# Editing a nanobody against a Puccinia hydrophobin

The target is hydrophobin from Puccinia graminis f. sp. tritici: MKLSTTSFGIPMVILLFQLQASQVASFGCVNAGQDFPYPHCASKVRQESYSDGERIDVVDLIAAPWNGDFHYCDKDPFKTEACCKTDNPEFSVTKLILPDICHRPDGTRLLLN

The starting nanobody, numbered sequentially along its chain, is: QVQLVESGGGLVQAGGSLRLSCAVSGRTFSTYAMGWFRQAPGKEREFVAGIDWDGGITYVADSAKGRFTISRDNAKNSVYLQMDSLKPEDTALYYCAASKNGRYIFFIVSSPYPYWGQGTQVTVSS

Predicted complex (target, then binder):
């Protein structure tokens, strides 16, 4: 009598599921550059209009939540992982200057559209 | 309600330095994002430098990067522009501008700034 192929199947599925979930859900800013250490989640680009007729593309950022193990960005509209120059928990920047304020976790400039 | 007064402008030779100050009236200066803009005769107003409410983010235009530094002192309700290695093309009327939403960082565009000073003249001679 074996704790057998069924036991092997279940542990292998759990292990693969754990590896997949960990790979999808986590980020940090260790590779973003020394000037960009602070994890944030960036929104989709939105447009603001002003009375002088100017329209400005704006991105909102919030501090990336921490679950005890890693940072993550899983709530609409804040789905884009970002590493920023500031630890401010909430701010907004123009799309045009965003790449100079925040990088992607891999250290590339954060370009949205 | 919000008054911005620039000072520290003047005539300086190329390669010289000036420090501009902007004194801001009101009890909520520490919540403002601040910017410096300049306008030379016959040119459009252009961005020079910006700073968020606590100084955590600064941004300097490419034409001034490495030469100009923006800072703030919230205890003195003031923002500063230290200008080093001045060039004749830096000649302009320099304005400070304020936005009450200090987390709204629109440095390079003027429309989000409802409050402006009258400006201080900087003239850089060859």

All structures and outcomes here come from computed predictions, not measurements.

## CDR2 and CDR3 side chains

Do p.Ile57Gln, p.Tyr59Arg and p.Phe106Val damage predicted binding? Binder Ile57 touches target Thr86 and Ile101, Tyr59 meets target Ile97 and hydrogen-bonds to Asp100, and Phe106 covers target Ile56, Val58 and Thr94.

They do: modelled binding suffers greatly, and no reliable pose emerges. Lost hydrophobic contact is a plausible cause.

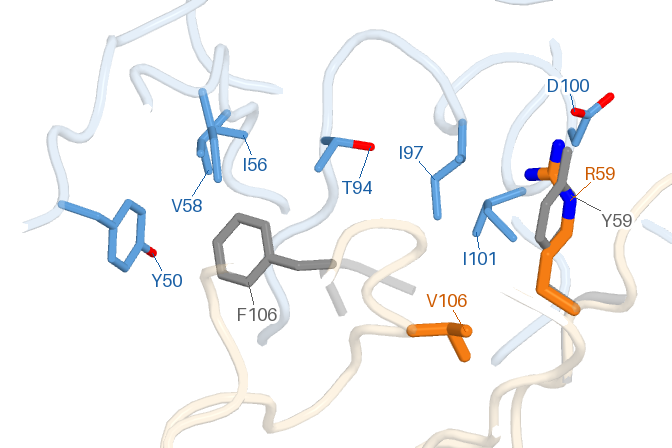
Edits p.Tyr59Arg and p.Phe106Val are overlaid on the earlier pose, old side chains gray and new orange, with target residues including Ile56 and Asp100 blue. The close-ups each come from a single predicted structure, whose polar contacts are dashed; only those that persist from model to model count as bonds in the text.

Is it true that p.Ile57Phe with p.Pro112Lys would impair modelled recognition? Binder Ile57 rests against target Thr86 and Ile101, and Pro112 against target Tyr50 and Ile56.

True: predicted recognition is severely impaired, and the pose is uncertain. The ring may crowd its site, or lysine may suit nonpolar neighbours poorly.

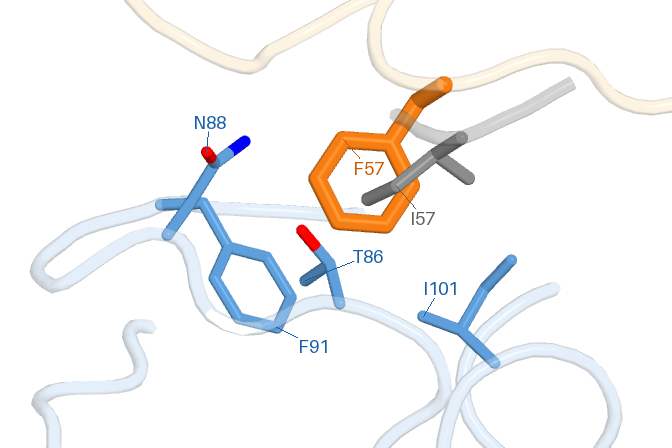
Edit p.Ile57Phe, with target Thr86 and Ile101.

Does a variant with p.Gly56Tyr and p.Arg103Val retain less computed affinity? Binder Gly56 has no steady contact, while Arg103 touches target Phe91 and hydrogen-bonds to the backbones of Glu90 and Ser92.

Yes, it is predicted to retain far less. Without a dependable pose, losing arginine's polar reach is only a possible explanation.

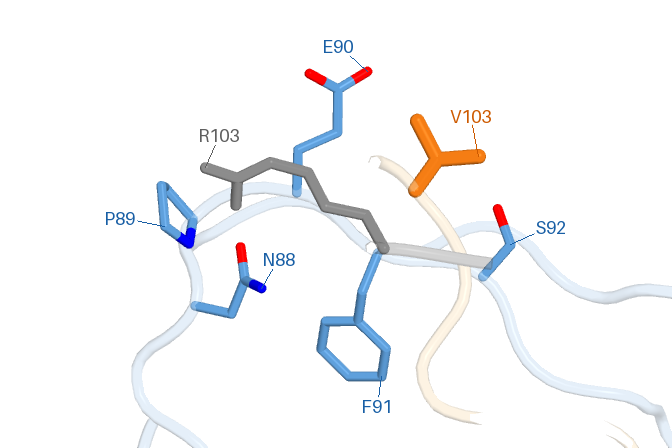
Edit p.Arg103Val, with target Glu90, Phe91 and Ser92.

Which way would p.Phe106Leu, p.Ile108Leu and p.Ser111Leu move modelled binding? Binder Phe106 covers target Ile56, Val58 and Thr94, Ile108 meets target Leu96 and Ile97, and Ser111 touches target Tyr50 and hydrogen-bonds to target Asp52.

Sharply downward, in the prediction, with the pose unresolved. Losing the ring or the hydroxyl may be responsible.

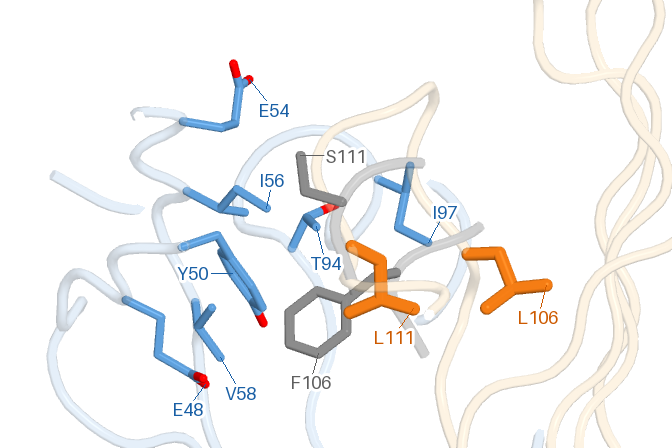
Edits p.Phe106Leu and p.Ser111Leu overlaid on the earlier pose, with target Tyr50, Ile56 and Val58.

Have p.Asp52Leu, p.Tyr59Lys and p.Arg103Val improved on the best design so far, still the starting one? The old binder residues hydrogen-bond to target Asn88, Asp100 and the Glu90 backbone, respectively.

No, predicted binding has declined steeply, leaving no trustworthy pose. Removing these polar links together may be costly.

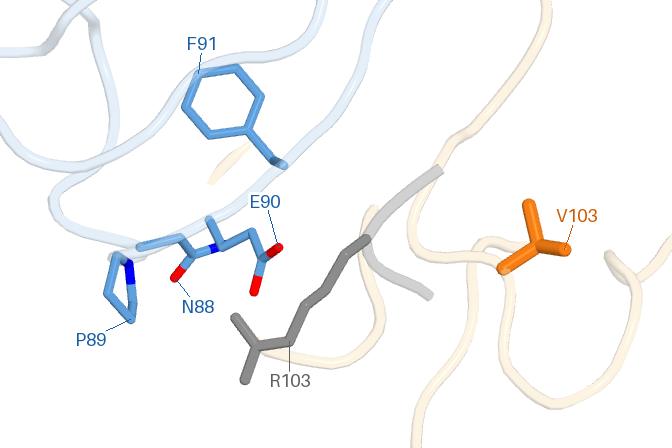
Edit p.Arg103Val overlaid on the earlier pose, with target Glu90 and Phe91.

## Along the target's strands and helix

Is the nanobody predicted to bind better with p.Tyr104Arg, p.Ile105Leu and p.Pro112Ala? Binder Tyr104 touches target Glu48 and Ser92, and Pro112 touches target Tyr50 and Ile56. Binder Ile105 lies against target Phe91 and Val93, pairing backbones with Ser92 and Thr94.

Yes, predicted binding is better, and all three edits carry forward. Arg104 forms a salt bridge with target Glu48 and a hydrogen bond to Tyr50. Binder Leu105 loses the bond to target Thr94, and Ala112 only grazes target Tyr50. The new charge pair likely helps, though this round does not isolate it.

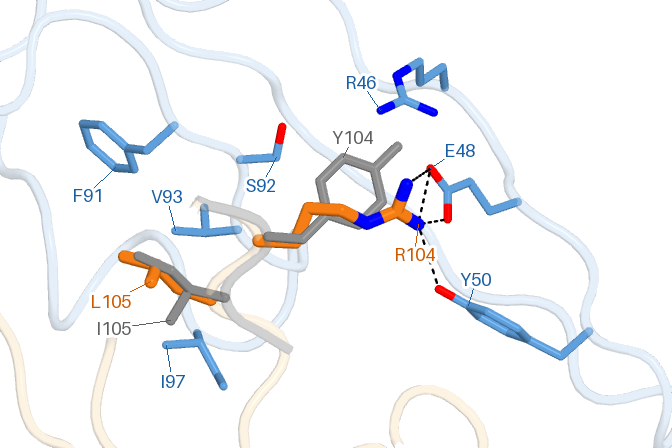
Edits p.Ile105Leu and p.Tyr104Arg, with target Glu48, Tyr50 and Phe91.

Do p.Ile57Phe, p.Arg104Tyr and p.Leu105Ile damage modelled binding? Binder Ile57 touches target Thr86 and Ile101, Arg104 bonds to target Glu48 and Tyr50, and Leu105 meets target Phe91 and Val93.

They do: predicted binding suffers badly, with no convincing pose. Tyrosine cannot keep the salt bridge, and a second setback involving Phe57 suggests that its ring fits poorly.

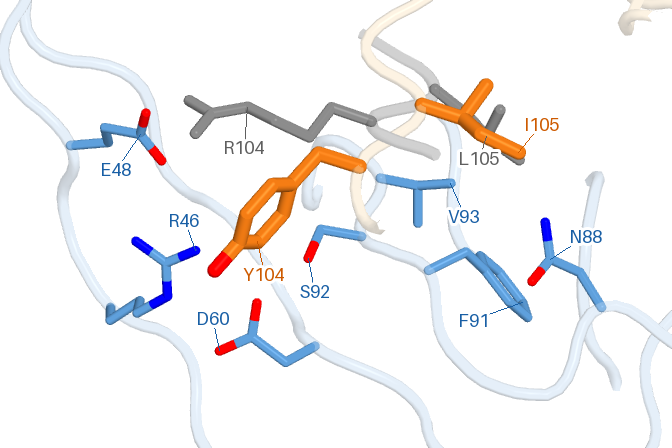
Edits p.Leu105Ile and p.Arg104Tyr, with target Glu48, Phe91 and Val93.

Is it true that p.Ile57Leu with p.Ser110Arg would impair modelled recognition? Binder Ile57 contacts target Thr86 and the helix residue Ile101, while Ser110 has no steady partner.

Not true: predicted recognition improves, and both edits stay. Leu57 additionally reaches target Lys85, Arg110 finds no steady partner, and Leu105 loses target Val93. Leucine's shape may fit better, though arginine's charge could also suit this acidic surface.

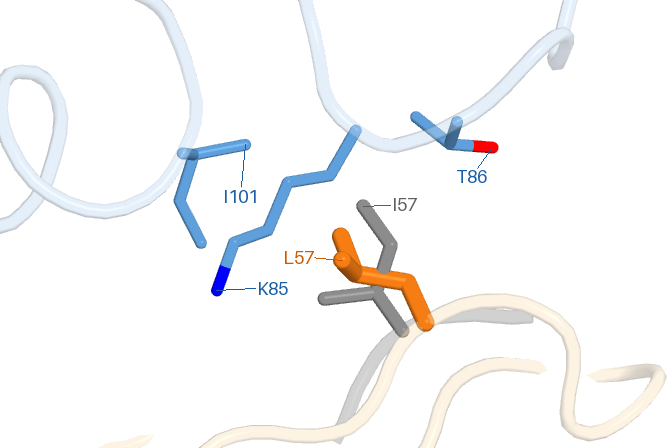
Edit p.Ile57Leu, with target Lys85, Thr86 and Ile101.

## Around the target's acidic residues

Does a variant with p.Arg103Leu, p.Arg104Lys and p.Ser111Val retain less computed affinity? The binder's two arginines here now form salt bridges with target Glu90 and Glu48, and Ser111 hydrogen-bonds to target Asp52 and Glu54.

Yes, predicted affinity is much lower. Leu103 keeps only its backbone bond, Lys104 holds target Glu48 but loses Tyr50, and Val111 touches only target Tyr50. The missing polar bonds probably contribute.

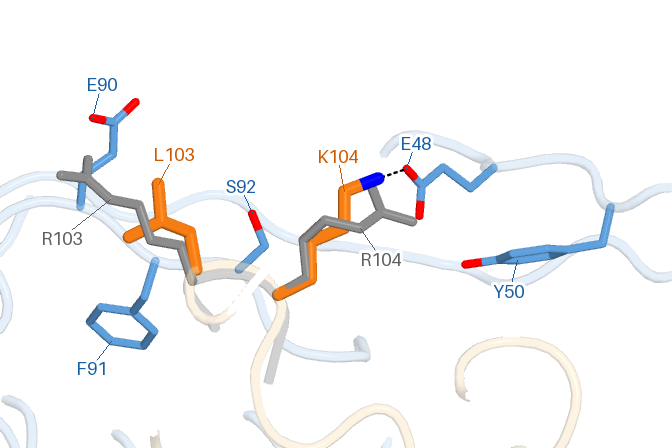
Edits p.Arg103Leu and p.Arg104Lys, with target Glu48, Tyr50 and Glu90.

Which way would p.Trp53Thr, p.Ile108Thr and p.Ser111Gly move modelled binding? Binder Trp53 grazes target Asn88, Ile108 touches target Leu96 and Ile97, and Ser111 bonds to target Asp52 and Glu54.

Upward, by prediction, so these edits are kept. Thr53 has no steady contact, and Thr108 retains target Leu96. The binder's backbone now bonds to both acids through Gly111, and to Glu54 through Arg110. Glycine may let the loop settle closer.

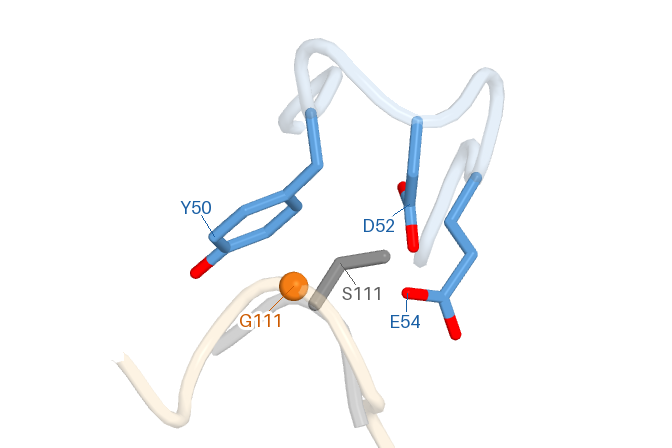
Edit p.Ser111Gly, with target Tyr50, Asp52 and Glu54.

Have p.Arg103Met, p.Arg104Leu and p.Leu105Gln improved on the best design so far? Binder Arg103 bonds to the target backbone at Glu90 and Ser92, Arg104 pairs with target Glu48, and Leu105 meets target Phe91, Val93 and Ile101.

No, predicted binding has declined greatly. Met103 loses steady contact, Leu104 brushes target Ser92 and Val93, and Gln105 touches only Ser92. Losing charge pairing and hydrophobic contact may loosen the backbone pairing too.

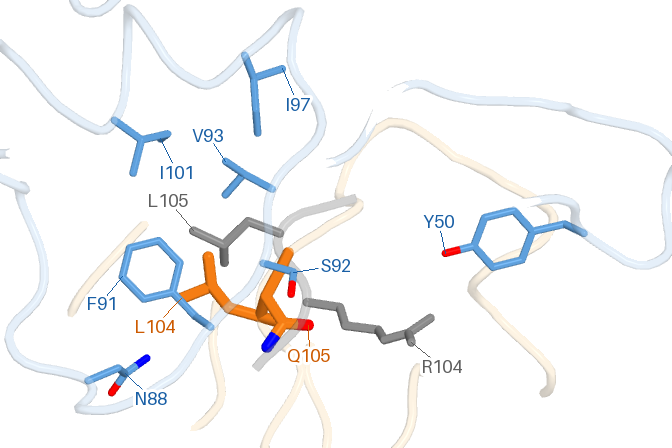
Edits p.Leu105Gln and p.Arg104Leu, with target Phe91, Ser92 and Val93.

## The contact loop and its surroundings

Is the nanobody predicted to bind better with p.Ala33Val in CDR1 and p.Ser99Leu and p.Pro114Asp in CDR3? None of the old residues steadily touches the target.

Yes, modelled binding is better, and the edits carry forward. The new residues also lack steady contacts, but binder Leu57 regains target Ile101, Arg103 its salt bridge with target Glu90 and Arg104 its bond to target Tyr50, while Phe106 loses target Thr94. The effect may be indirect, through loop shape.

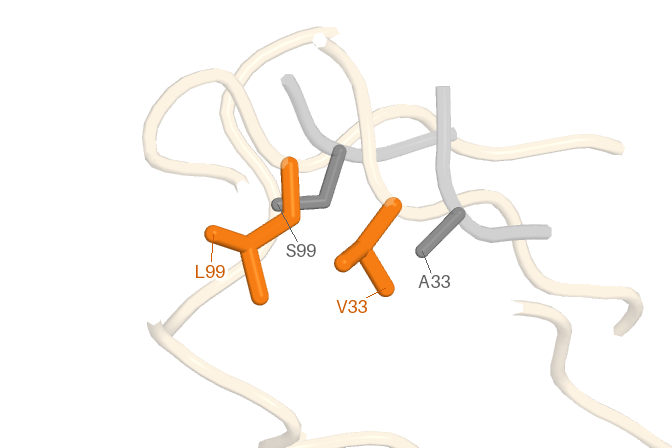
Edits p.Ala33Val and p.Ser99Leu, with no target residue close enough to draw.

Do p.Arg103Leu, p.Leu105Ser and p.Thr108Ile damage modelled binding? Binder Arg103 pairs with target Glu90, Leu105 covers target Phe91 and Val93, and Thr108 skims target Glu54 and Ile97.

They do: predicted binding suffers. Leu103 touches target Glu90 without a salt bridge, and Ser105 keeps only its backbone bond. These losses apparently outweigh Ile108's contacts with target Leu96 and Ile97.

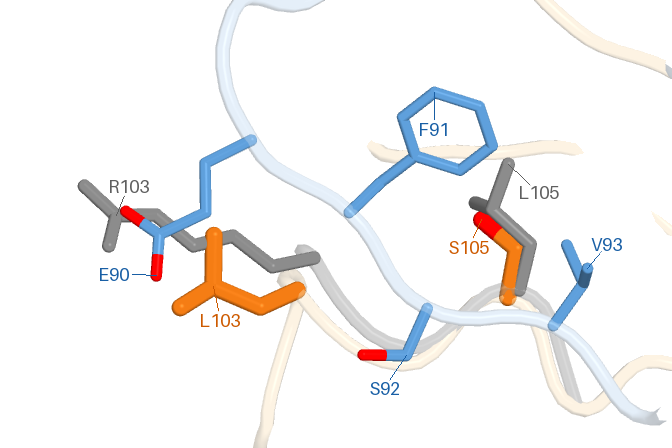
Edits p.Leu105Ser and p.Arg103Leu, with target Glu90, Phe91 and Val93.

Is it true that p.Arg103Lys, p.Thr108His and p.Gly111His would impair modelled recognition? Binder Arg103 pairs with target Glu90, Thr108 skims target Glu54 and Ile97, and Gly111 bonds to target Asp52 and Glu54.

Not true: predicted recognition stays about steady, and the edits are not kept. Lys103 preserves the salt bridge, while His108 and His111 hydrogen-bond to target Thr94 and Asp52, respectively, perhaps offsetting bonds lost elsewhere.

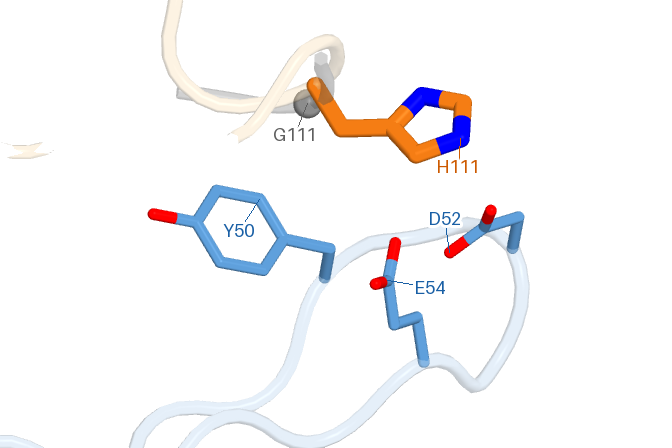
Edit p.Gly111His, with target Tyr50, Asp52 and Glu54.

Does a variant with p.Tyr32Gln, p.Asp52Ser and p.Thr53Ser retain less computed affinity? These CDR1 and CDR2 residues currently lack steady target contacts.

No, predicted affinity is about the same, and the edits are dropped. The replacements also find no partners, which probably explains the tolerance.

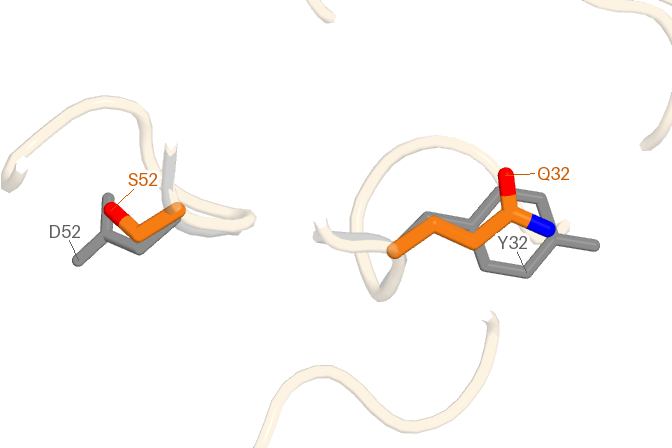
Edits p.Asp52Ser and p.Tyr32Gln, with no target residue near enough to show.

Which way would p.Tyr32Gln with p.Asp54Asn move modelled binding? Neither binder residue has a lasting target contact.

Predicted binding stays roughly put, and the best design so far stands. The new amides likewise lack partners, so they probably matter little.

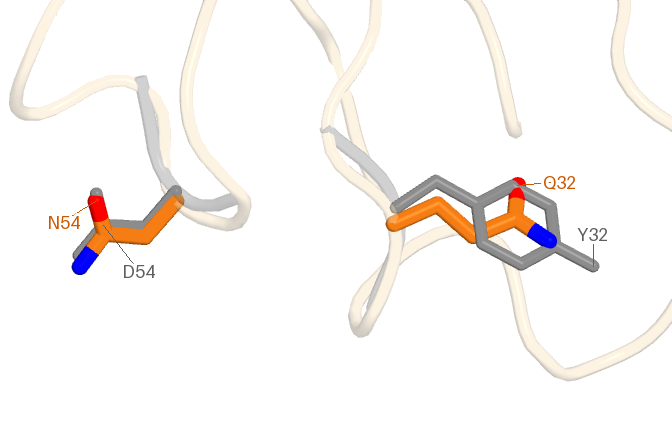
Edits p.Tyr32Gln and p.Asp54Asn, with no target residue within drawing range.

Have p.Leu105Met, p.Val109Asn and p.Arg110Phe improved modelled binding? Binder Leu105 touches target Phe91 and Val93, Val109 touches target Tyr50 and Ile56, and Arg110's backbone bonds to target Glu54.

No, predicted binding has declined. Met105 trades target Val93 for Asn88, Asn109 loses target Tyr50, and the backbone bonds from binder positions 110 and 111 vanish. This stretch may no longer sit snugly against the target's acids.

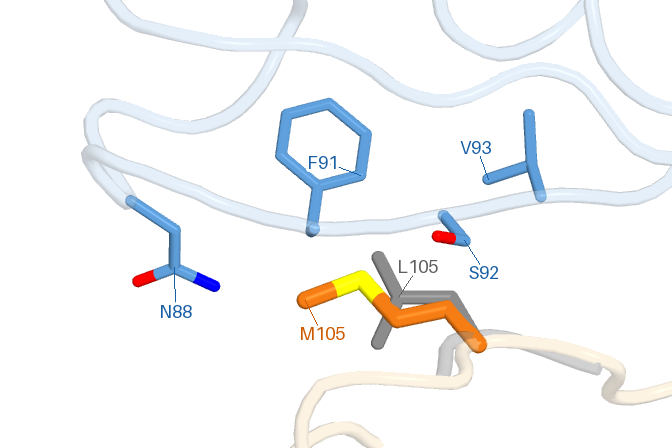
Edit p.Leu105Met, with target Asn88, Phe91 and Val93.

## The whole interface

The best design overall, from round twelve, is predicted to bind far better than the start: QVQLVESGGGLVQAGGSLRLSCAVSGRTFSTYVMGWFRQAPGKEREFVAGIDTDGGLTYVADSAKGRFTISRDNAKNSVYLQMDSLKPEDTALYYCAALKNGRRLFFTVRGAYDYWGQGTQVTVSS

It carries p.Ala33Val, p.Trp53Thr, p.Ile57Leu, p.Ser99Leu, p.Tyr104Arg, p.Ile105Leu, p.Ile108Thr, p.Ser110Arg, p.Ser111Gly, p.Pro112Ala and p.Pro114Asp.

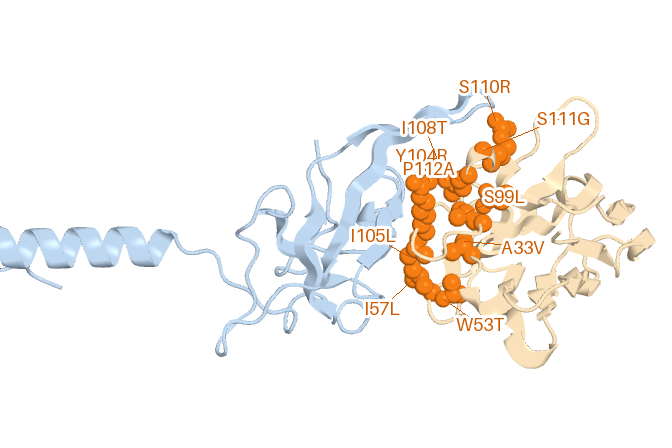
The final complex, target pale blue and binder pale orange, with changed side chains as orange spheres.

What does this target want from a binder? Since edits come in groups, individual preferences are inferred. The predictions favor a CDR3 that pairs backbones with target Ser92, with a positive side chain at 103 for target Glu90 and arginine at 104 for target Glu48 and Tyr50.

They also favor hydrophobic cover: binder Leu105 on target Phe91 and Val93, Phe106 on target Ile56 and Val58, Phe107 on target Ile97, and Val109 on target Tyr50 and Ile56. Binder position 111 suits residues that hydrogen-bond to target Asp52, as glycine does through its backbone. In CDR2, Leu57 and Tyr59 cover the target's helix at Ile101 and Asp100.

The predictions argue against uncharged residues at binder position 103, polar ones at 105, smaller aliphatic ones at 106, leucine or valine at 111, phenylalanine at 57 and positive charge at 59.